# Fitting a minibinder to a plasmid stabilization protein

How does a small helical protein grip a surface that mixes oily side chains, charges and exposed backbone? The target, a plasmid stabilization protein from Verrucomicrobiota, offers all three along a strand and the neighboring helices. Covering nonpolar groups tends to pay, but polar groups stripped of water need new partners.

Target sequence: MTGSRVIISDEAFADLQLQSLWYAEIAGSDIAERYLKSFDETLAAVSKQPDLGKPRHFEHAQLFGLRSFCMVGAFHTHLVFYHCENDLIRIFRVLQGMRDLPRRLLEPPGSE

Starting binder, 64 residues: SEEKKDKIFALKIELQSEILSLLKETMRKKRKGEISKEEEKENAKRVMELMKEAQAVFEALMAA

Co-folded model of the target and the binder:
């Protein structure tokens, strides 16, 4: 393995589950499946070059050092938020859009 | 030890892969009309159980 190790948080998995169910209901299960495959591809990209994610400067201890990366392909309005420490990447959340990020990053999945 | 950390990390990765696979398989089956409501509920429950296991493994990894 030439890339960084990647750990996905409970909250990020919940984000993925809720978003994929929403896509399945609103746009079709083929779109939901593609969303999840895009997430896989995004993790591969982040693993290879974790420094390419945009540094985020939010004033909460849990968000210190946070980076964001747009999901690949058609899902680029979705952001993968992660921390990187040496060889370990920890996926914190997966959120759509730029609105009210500090609050949304800290609230439980499904709060909207 | 490094060997213990590697084993714990491998387990975490395996659990993550299983969660992602189950999410994708559920959507594939829904697309094809090949999943019952009962199976969908069972898959959702299994995802929740795996997430709890993965969190416990992550906590062990950070403690090691």
């Amino acid at each position: 393995m030439t890339g960084s190790r990647v750990i996905i948080s409970d909250e990020a998995f919940a984000d993925l589950q809720l978003q994929s169910l929403w896509y399945a209901e609103i746009a079709g299960s083929d779109i939901a499946e593609r969303y999840l495959k895009s997430f896989d591809e995004t993790l591969a990209a982040v693993s290879k070059q974790p420094d390419l994610g945009k540094p985020r400067h939010f004033e909460h201890a849990q968000l210190f050092g946070l980076r964001s990366f747009c999901m690949v392909g058609a899902f680029h309005t979705h952001l993968v938020f992660y921390h990187c420490e040496n060889d370990l990447i920890r996926i914190f959340r997966v959120l759509q859009g730029m609105r009210d990020l500090p609050r949304r990053l800290l609230e439980p999945p499904g709060s909207e | 030890s490094e060997e213990k950390k590697d084993k714990i990390f491998a387990l975490k990765i395996e659990l993550q892969s299983e969660i992602l696979s189950l999410l994708k398989e559920t959507m594939r089956k829904k697309r094809k009309g090949e999943i019952s409501k009962e199976e969908e509920k069972e898959n959702a429950k299994r995802v929740m159980e795996l997430m709890k296991e993965a969190q416990a493994v992550f906590e062990a990894l950070m403690a090691a």

All structures and outcomes here are computed, and none rests on a binding measurement. A script chooses the mutations, and each candidate is compared with its parent, the best design so far. Mutations carry forward only when a candidate becomes the parent. Residues belong to the binder unless marked as the target's.

## R31->S + M51->Q

R31, on helix 1, touches target S29 and D30 and forms a salt bridge with target E33. M51, on helix 2, lies against target F13 and A14. Are these mutations worth making?

Probably, yes: a large gain in binding is predicted, and this candidate becomes the parent. S31 stays against target S29 and D30 without the salt bridge, while Q51 hydrogen-bonds to target Q17. A better fit beside the target, the new bond, or both may help.

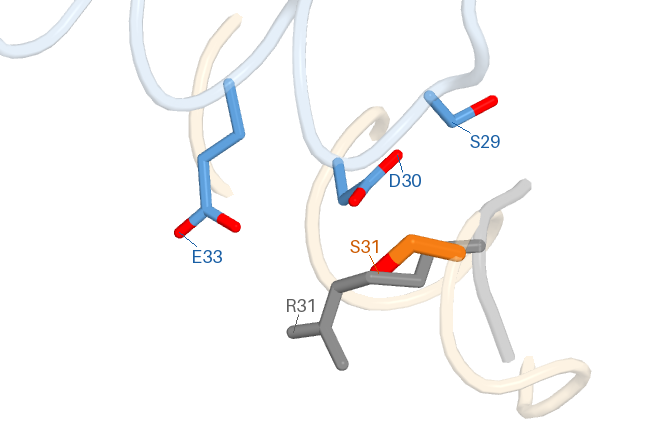
R31->S, with the old side chain gray, the new one orange, and target S29, D30 and E33 blue. Dashes in these pictures mark polar contacts in a single prediction; the text goes by what most predictions agree on, which may be fewer bonds.

## K24->R + F58->R

K24, on helix 1, contacts target L36 and K37 and pairs with target D40. F58, on helix 2, covers target I7. Do the arginines improve binding, or are they a liability?

They are a large predicted liability. R24 keeps the salt bridge, and R58 leaves target I7 to pair with target D10. The new charge pair may not repay the lost nonpolar contact, though either mutation could be responsible.

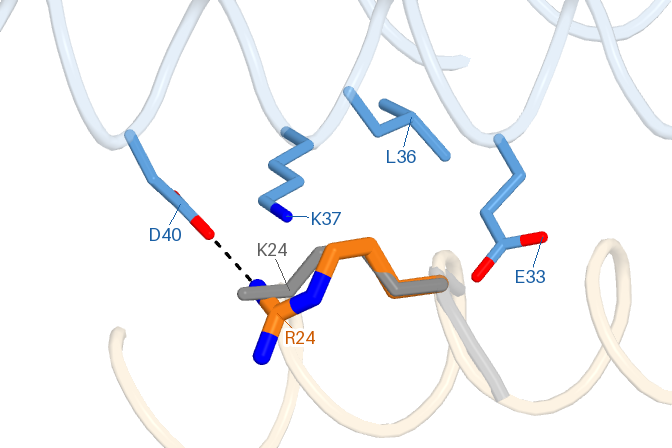
K24->R beside target E33, L36, K37 and D40.

## Q16->N + K24->R

Q16, midway along helix 1, hydrogen-bonds to the backbone of target V6 and I8 and touches target I7 and F13. K24 pairs with target D40. Is binding lower or higher after these mutations?

Lower, by prediction. N16 keeps target I8 and F13 but loses target V6 and I7, while R24 adds a salt bridge to target E33. The shorter amide may reach the strand less well.

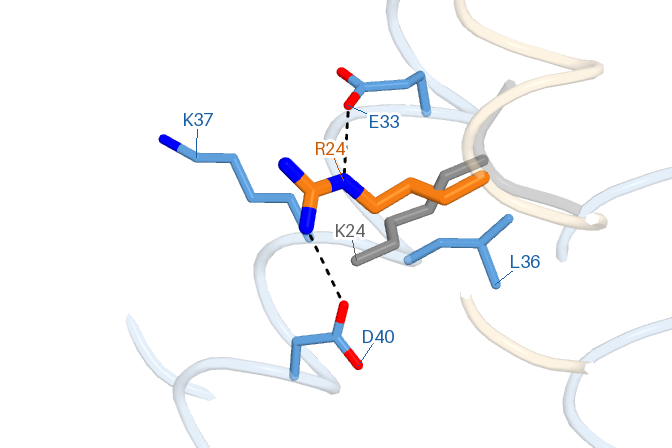
K24->R with target E33, L36, K37 and D40.

## Q16->H + I19->V

Q16 bonds to the target strand, and both it and I19 rest against target F13. Are a ring and a smaller branched side chain worth trying?

Probably not; binding is predicted to fall sharply. No reliable bound arrangement emerges, so there are no new contacts to explain the loss.

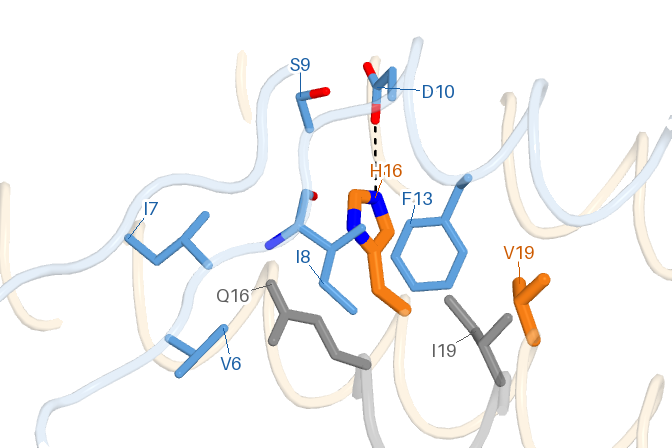
Q16->H + I19->V near target V6, I7, I8 and F13.

## F9->E + M27->Y

Early in helix 1, F9 touches target R5, I7 and L88. Farther along, M27 sits among target S20, L21, A24, A32 and E33. Does this pair improve binding or harm it?

It improves predicted binding, giving a new parent. Y27 hydrogen-bonds to target S20 and the backbone of target S20 and L21, and extends the packing to target S29 and L36. E9 keeps target I7 and pairs with target R90, while Q16 loses its bond to target V6. Tyrosine plausibly suits a hollow with polar edges, but its contribution is not isolated.

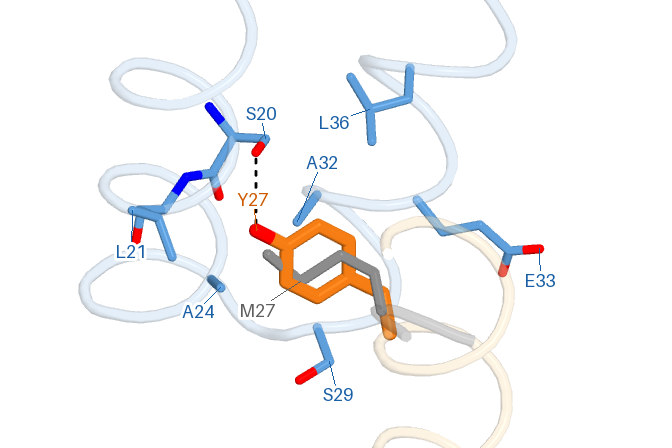
M27->Y among target S20, L21, A24, A32 and L36.

## Y27->M + S31->R

Y27 packs and hydrogen-bonds in the hollow by target S20, and S31 touches target S29 and D30. Is binding lower or higher with the starting residues restored?

Much lower, as modelled, and the binder has no dependable placement. Both residues were compatible with a defined complex at the start, so their effect may depend on the other mutations now present.

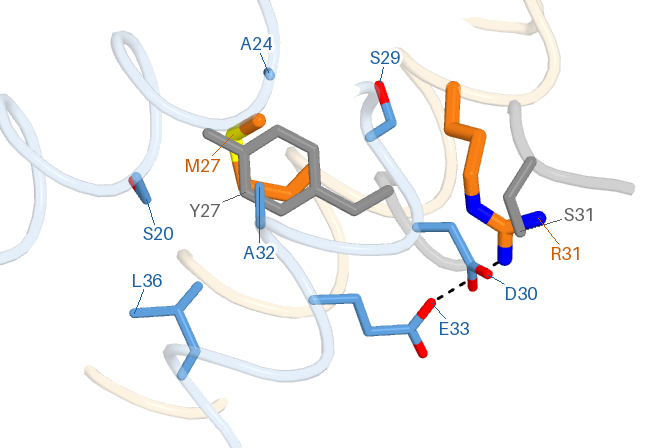
Y27->M + S31->R near target S20, S29, D30 and E33.

## Y27->M + Q51->H

Y27 hydrogen-bonds to target S20 and L21, and Q51 to target Q17. Is replacing both worthwhile?

Probably not, since a steep drop in binding is predicted. The complex is too uncertain to read, although losing the tyrosine's ring and hydroxyl is a plausible cost.

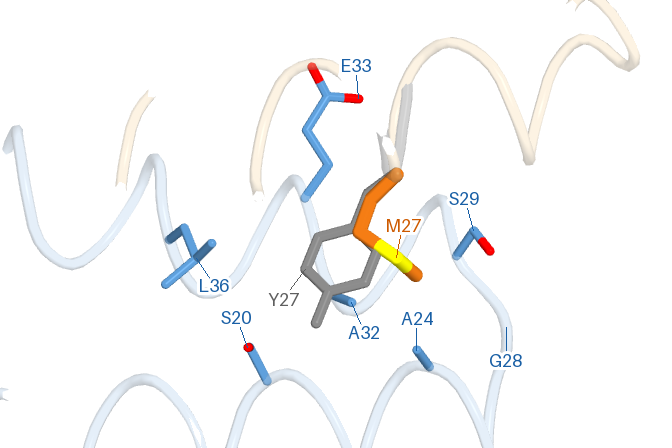
Y27->M laid onto the parent's pose, near target S20, A24, A32 and L36.

## Q16->S + K24->R + Y27->F

Q16 bonds to the backbone of target I8, K24 pairs with target D40, and Y27 bonds to target S20. Are these mutations an improvement or a liability?

A serious liability, by prediction, with no settled binding geometry. Serine has less reach than glutamine and phenylalanine lacks the hydroxyl, so separate polar anchors may weaken together.

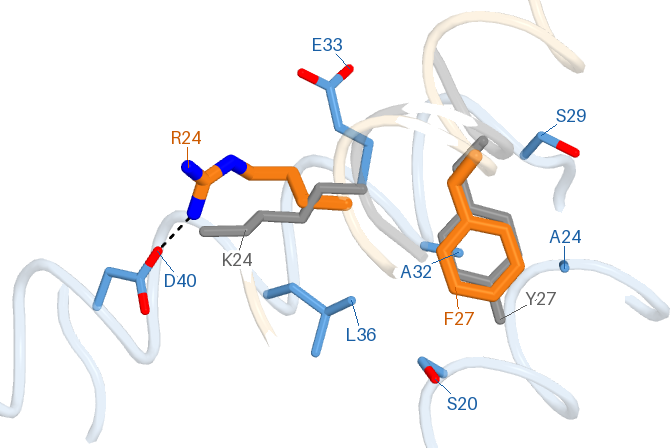
Y27->F + K24->R near target S20, E33, L36 and D40.

## L20->Y + L23->E

In the middle of helix 1, L20 meets target F13, while L23 only grazes target Q17 and L36. Is binding lower or higher afterward?

It is predicted to be far lower, and the new contacts cannot be trusted. Added bulk and charge may both sit poorly on this largely nonpolar patch.

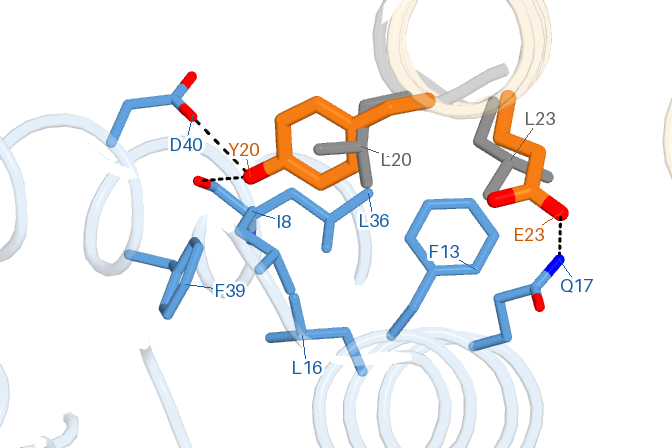
L20->Y + L23->E near target F13, Q17, L36 and F39.

## D6->E + Y27->M

D6 has no lasting contact with the target, whereas Y27 nestles against target A24, A32 and L36. Is this pair worth making?

Probably not; predicted binding falls a long way, leaving no clear docking arrangement. Every candidate restoring M27 has fared this way despite different accompanying mutations, which points toward the missing tyrosine.

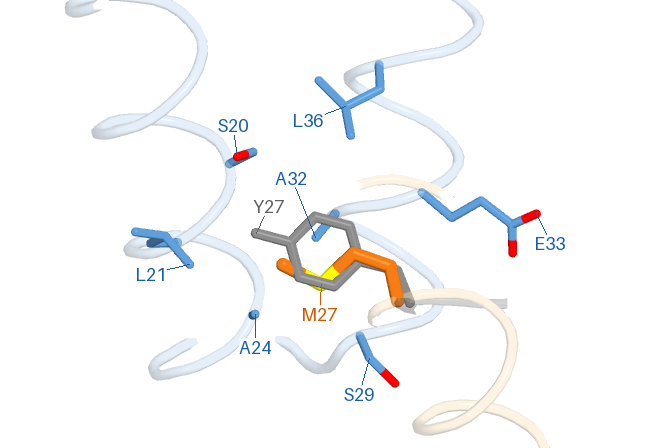
Y27->M among target S20, L21, A24, A32 and L36.

## K12->T + L23->R

K12, on helix 1, forms a salt bridge with target D10, and L23 brushes target Q17 and L36. Do these mutations help binding or hurt it?

They are expected to hurt it greatly. The binder's position is unresolved, but threonine cannot keep the salt bridge, and arginine may be costly to bury near target L36.

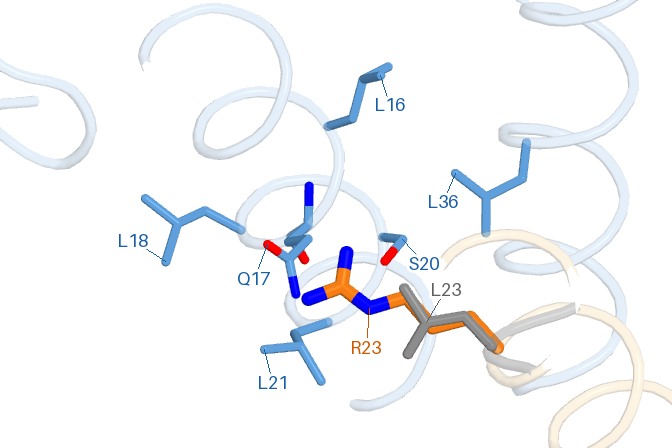
L23->R laid onto the parent's pose, near target Q17, S20 and L36.

## Q16->E + L20->M + Y27->R

Q16 bonds to target I8 and joins L20 against target F13, while Y27 fills the hollow. Does binding end up lower or higher?

Far lower in the prediction, with no convincing complex. Glutamate lacks glutamine's hydrogen-bond donor, and arginine replaces an aromatic ring with a charge; either could matter.

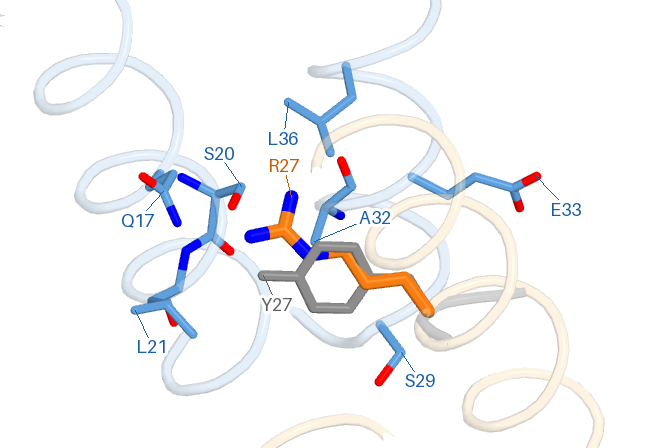
Y27->R laid onto the parent's pose, near target S20, L21, E33 and L36.

## S31->R + F58->Y

S31 rests against target S29 and D30, and F58 now only skims target D10. Are larger side chains worth it?

Probably not; a large loss of binding is predicted. R31 forms salt bridges with target D30 and E33, but R28 stops touching target E33, and Y58 finds no steady partner. The contacts do not readily explain so large a loss, though exposed salt bridges often contribute little.

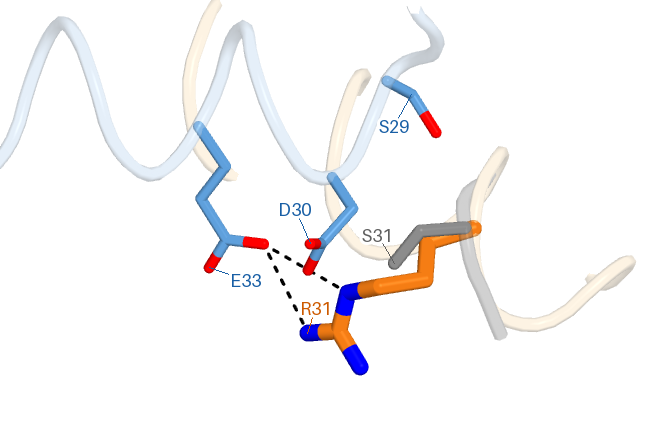
S31->R beside target S29, D30 and E33.

## E9->W + K30->Q

E9 touches target I7 and pairs with target R90. K30, late in helix 1, touches target S29. Does this pair improve binding, or is it a liability?

Neither: predicted binding is about the same, and the parent stays. W9 keeps target I7 without the salt bridge, Q30 hydrogen-bonds to target S29, and Y27 loses its bond to the backbone of target S20. These changes may be minor or may cancel.

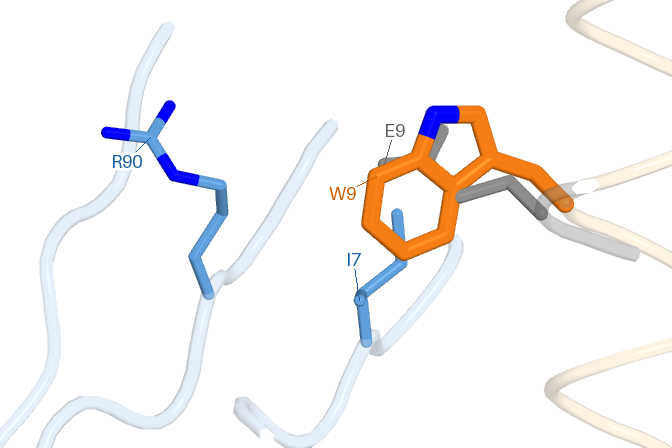
E9->W beside target I7 and R90.

## D6->E + K12->R + I13->N

On helix 1, D6 lacks a steady partner, K12 pairs with target D10, and I13 lies against target I7. Is binding lower or higher after these mutations?

Higher, by prediction, and this candidate becomes the parent. R12 keeps the salt bridge and adds a hydrogen bond to the backbone of target I8. E6 remains unengaged, and N13 only brushes target V6 and I7. E9 loses target R90, and Y27 its bond to the backbone of target S20. Arginine's ability to serve both an acid and a backbone may explain the gain, though no mutation is tested alone.

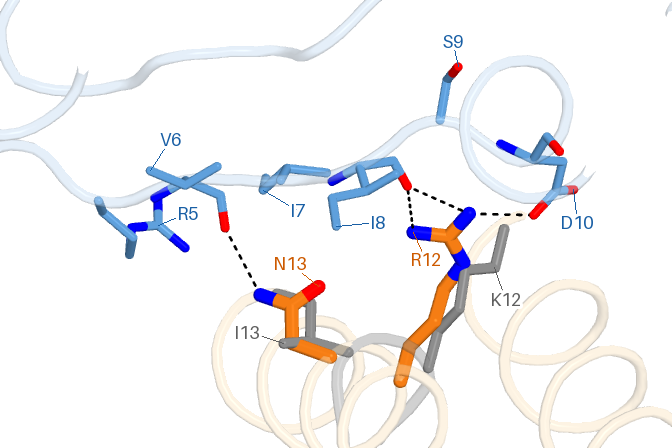
K12->R + I13->N near target V6, I7, I8 and D10.

## Q16->N + K24->R

Q16 now shares the backbone of target I8 with R12. K24 touches target E33 and L36 and pairs with target D40. Is the pair worth making in this parent?

Probably not; binding is predicted to drop steeply. N16 turns to target D10, R12 loses target I8, and Q51 loses target Q17, although N13 gains a bond to the strand. R24 adds a salt bridge to target E33 but nears the positive target K37. Rearranged hydrogen bonds and repulsion may both contribute.

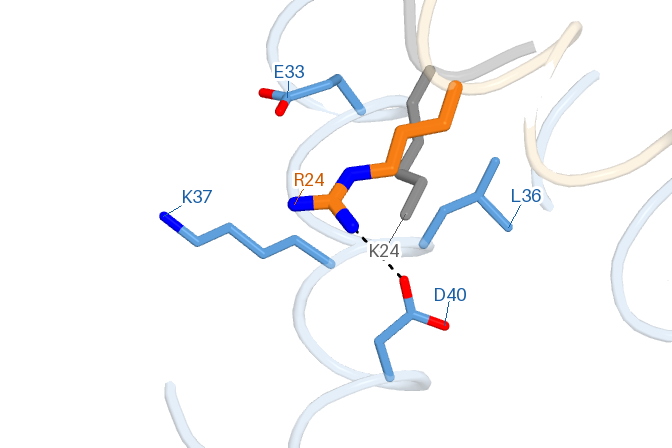
K24->R among target E33, L36, K37 and D40.

## Q16->N + Y27->F + Q51->E

Q16 hydrogen-bonds to target I8, Y27 to target S20 and L21, and Q51 to target Q17. Do close chemical relatives improve binding or impair it?

They greatly impair computed binding. F27 fills the hollow without hydrogen bonds, while E51 still bonds to target Q17. N16 and R12 both lose target I8, and I19 leaves target F13. Similar shapes apparently do not preserve the parent's network.

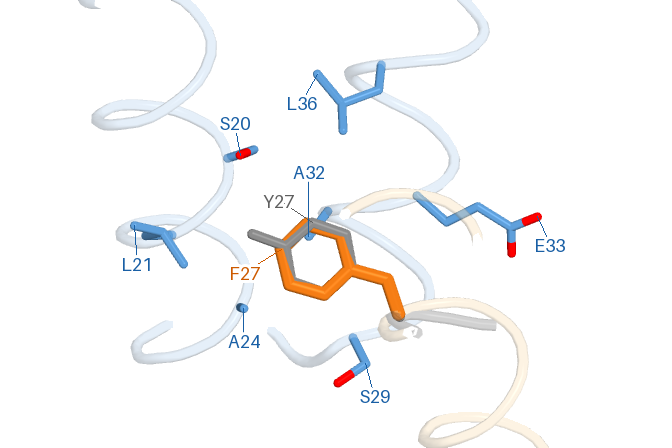
Y27->F among target S20, L21, A24, A32 and L36.

## A10->D + Q16->N + K24->R

A10, on helix 1, makes no regular target contact. Q16 bonds to target I8, and K24 pairs with target D40. Is binding lower or higher with all three changed?

Much lower, as predicted. Binder D10 pairs with target R5, and N16 bonds to target I8 and D10. However, R12 loses target I8, L23 loses target L36, and R24 approaches target K37. Because N16 retains the strand bond here, the cost may lie in its disturbed neighbors.

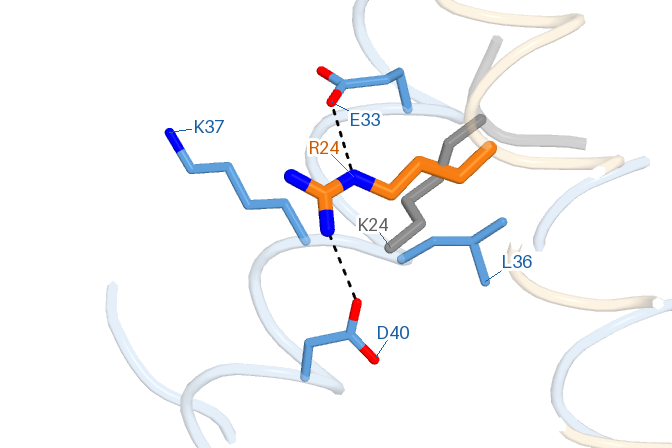
K24->R near target E33, L36, K37 and D40.

## A10->D + Q16->N

A10 is unengaged, and Q16 contacts target I8 and F13. Are these mutations worthwhile with K24 left in place?

Probably not; a large fall in binding is still predicted, so the loss does not require R24. Binder D10 pairs with target R5, while N16 trades target I8 for target D10. Again R12 loses target I8 and L23 loses target L36, suggesting that the shorter amide changes how helix 1 sits.

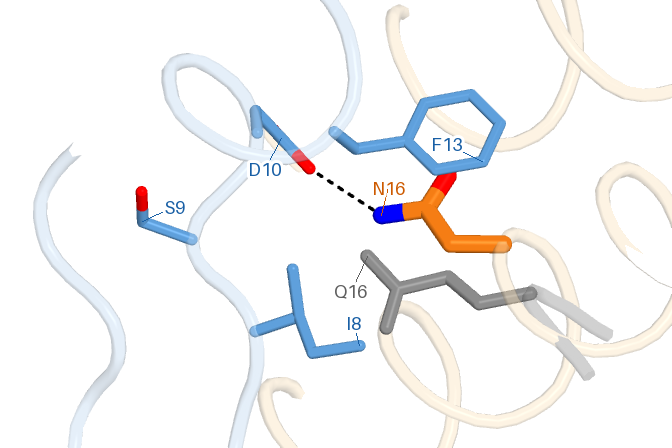
Q16->N beside target I8, S9, D10 and F13.

## What this target wants from a binder

The best design carries D6->E + F9->E + K12->R + I13->N + M27->Y + R31->S + M51->Q. It is predicted to bind far better than the starting design, with a confidently modelled interface.

Final sequence: SEEKKEKIEALRNELQSEILSLLKETYRKKSKGEISKEEEKENAKRVMELQKEAQAVFEALMAA

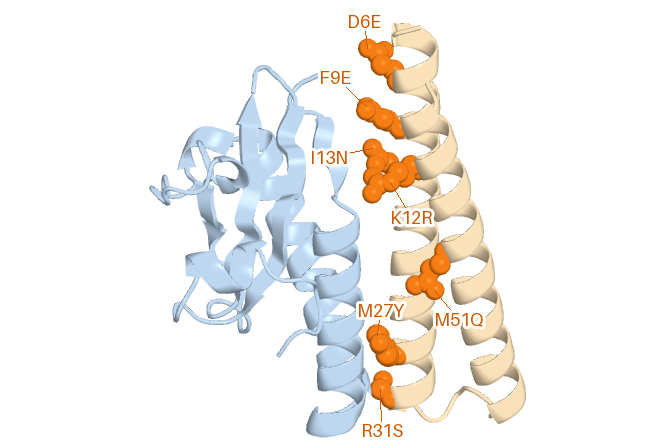
The final complex, with the target pale blue, the binder pale orange, and side chains that differ from the start as orange spheres.

The predictions favor an interface carried mainly by helix 1, although the grouped mutations leave each residue's share uncertain. At the strand, they favor R12 and Q16, long hydrogen-bonding side chains that reach the backbone of target I8, with R12 also pairing with target D10. In the middle, nonpolar I19, L20 and L23 cover target F13 and L36, while K24 pairs with target D40. Farther along, Y27 supplies a ring for the hollow and a hydroxyl for its edge, and small S31 fits beside target S29 and D30. From helix 2, Q51 offers an amide to target Q17.

Positions 9 and 30 appear more tolerant. The predictions argue against replacing Q16 or Y27, putting a charge at position 23, or introducing arginine at 24, 31 or 58 merely to add salt bridges.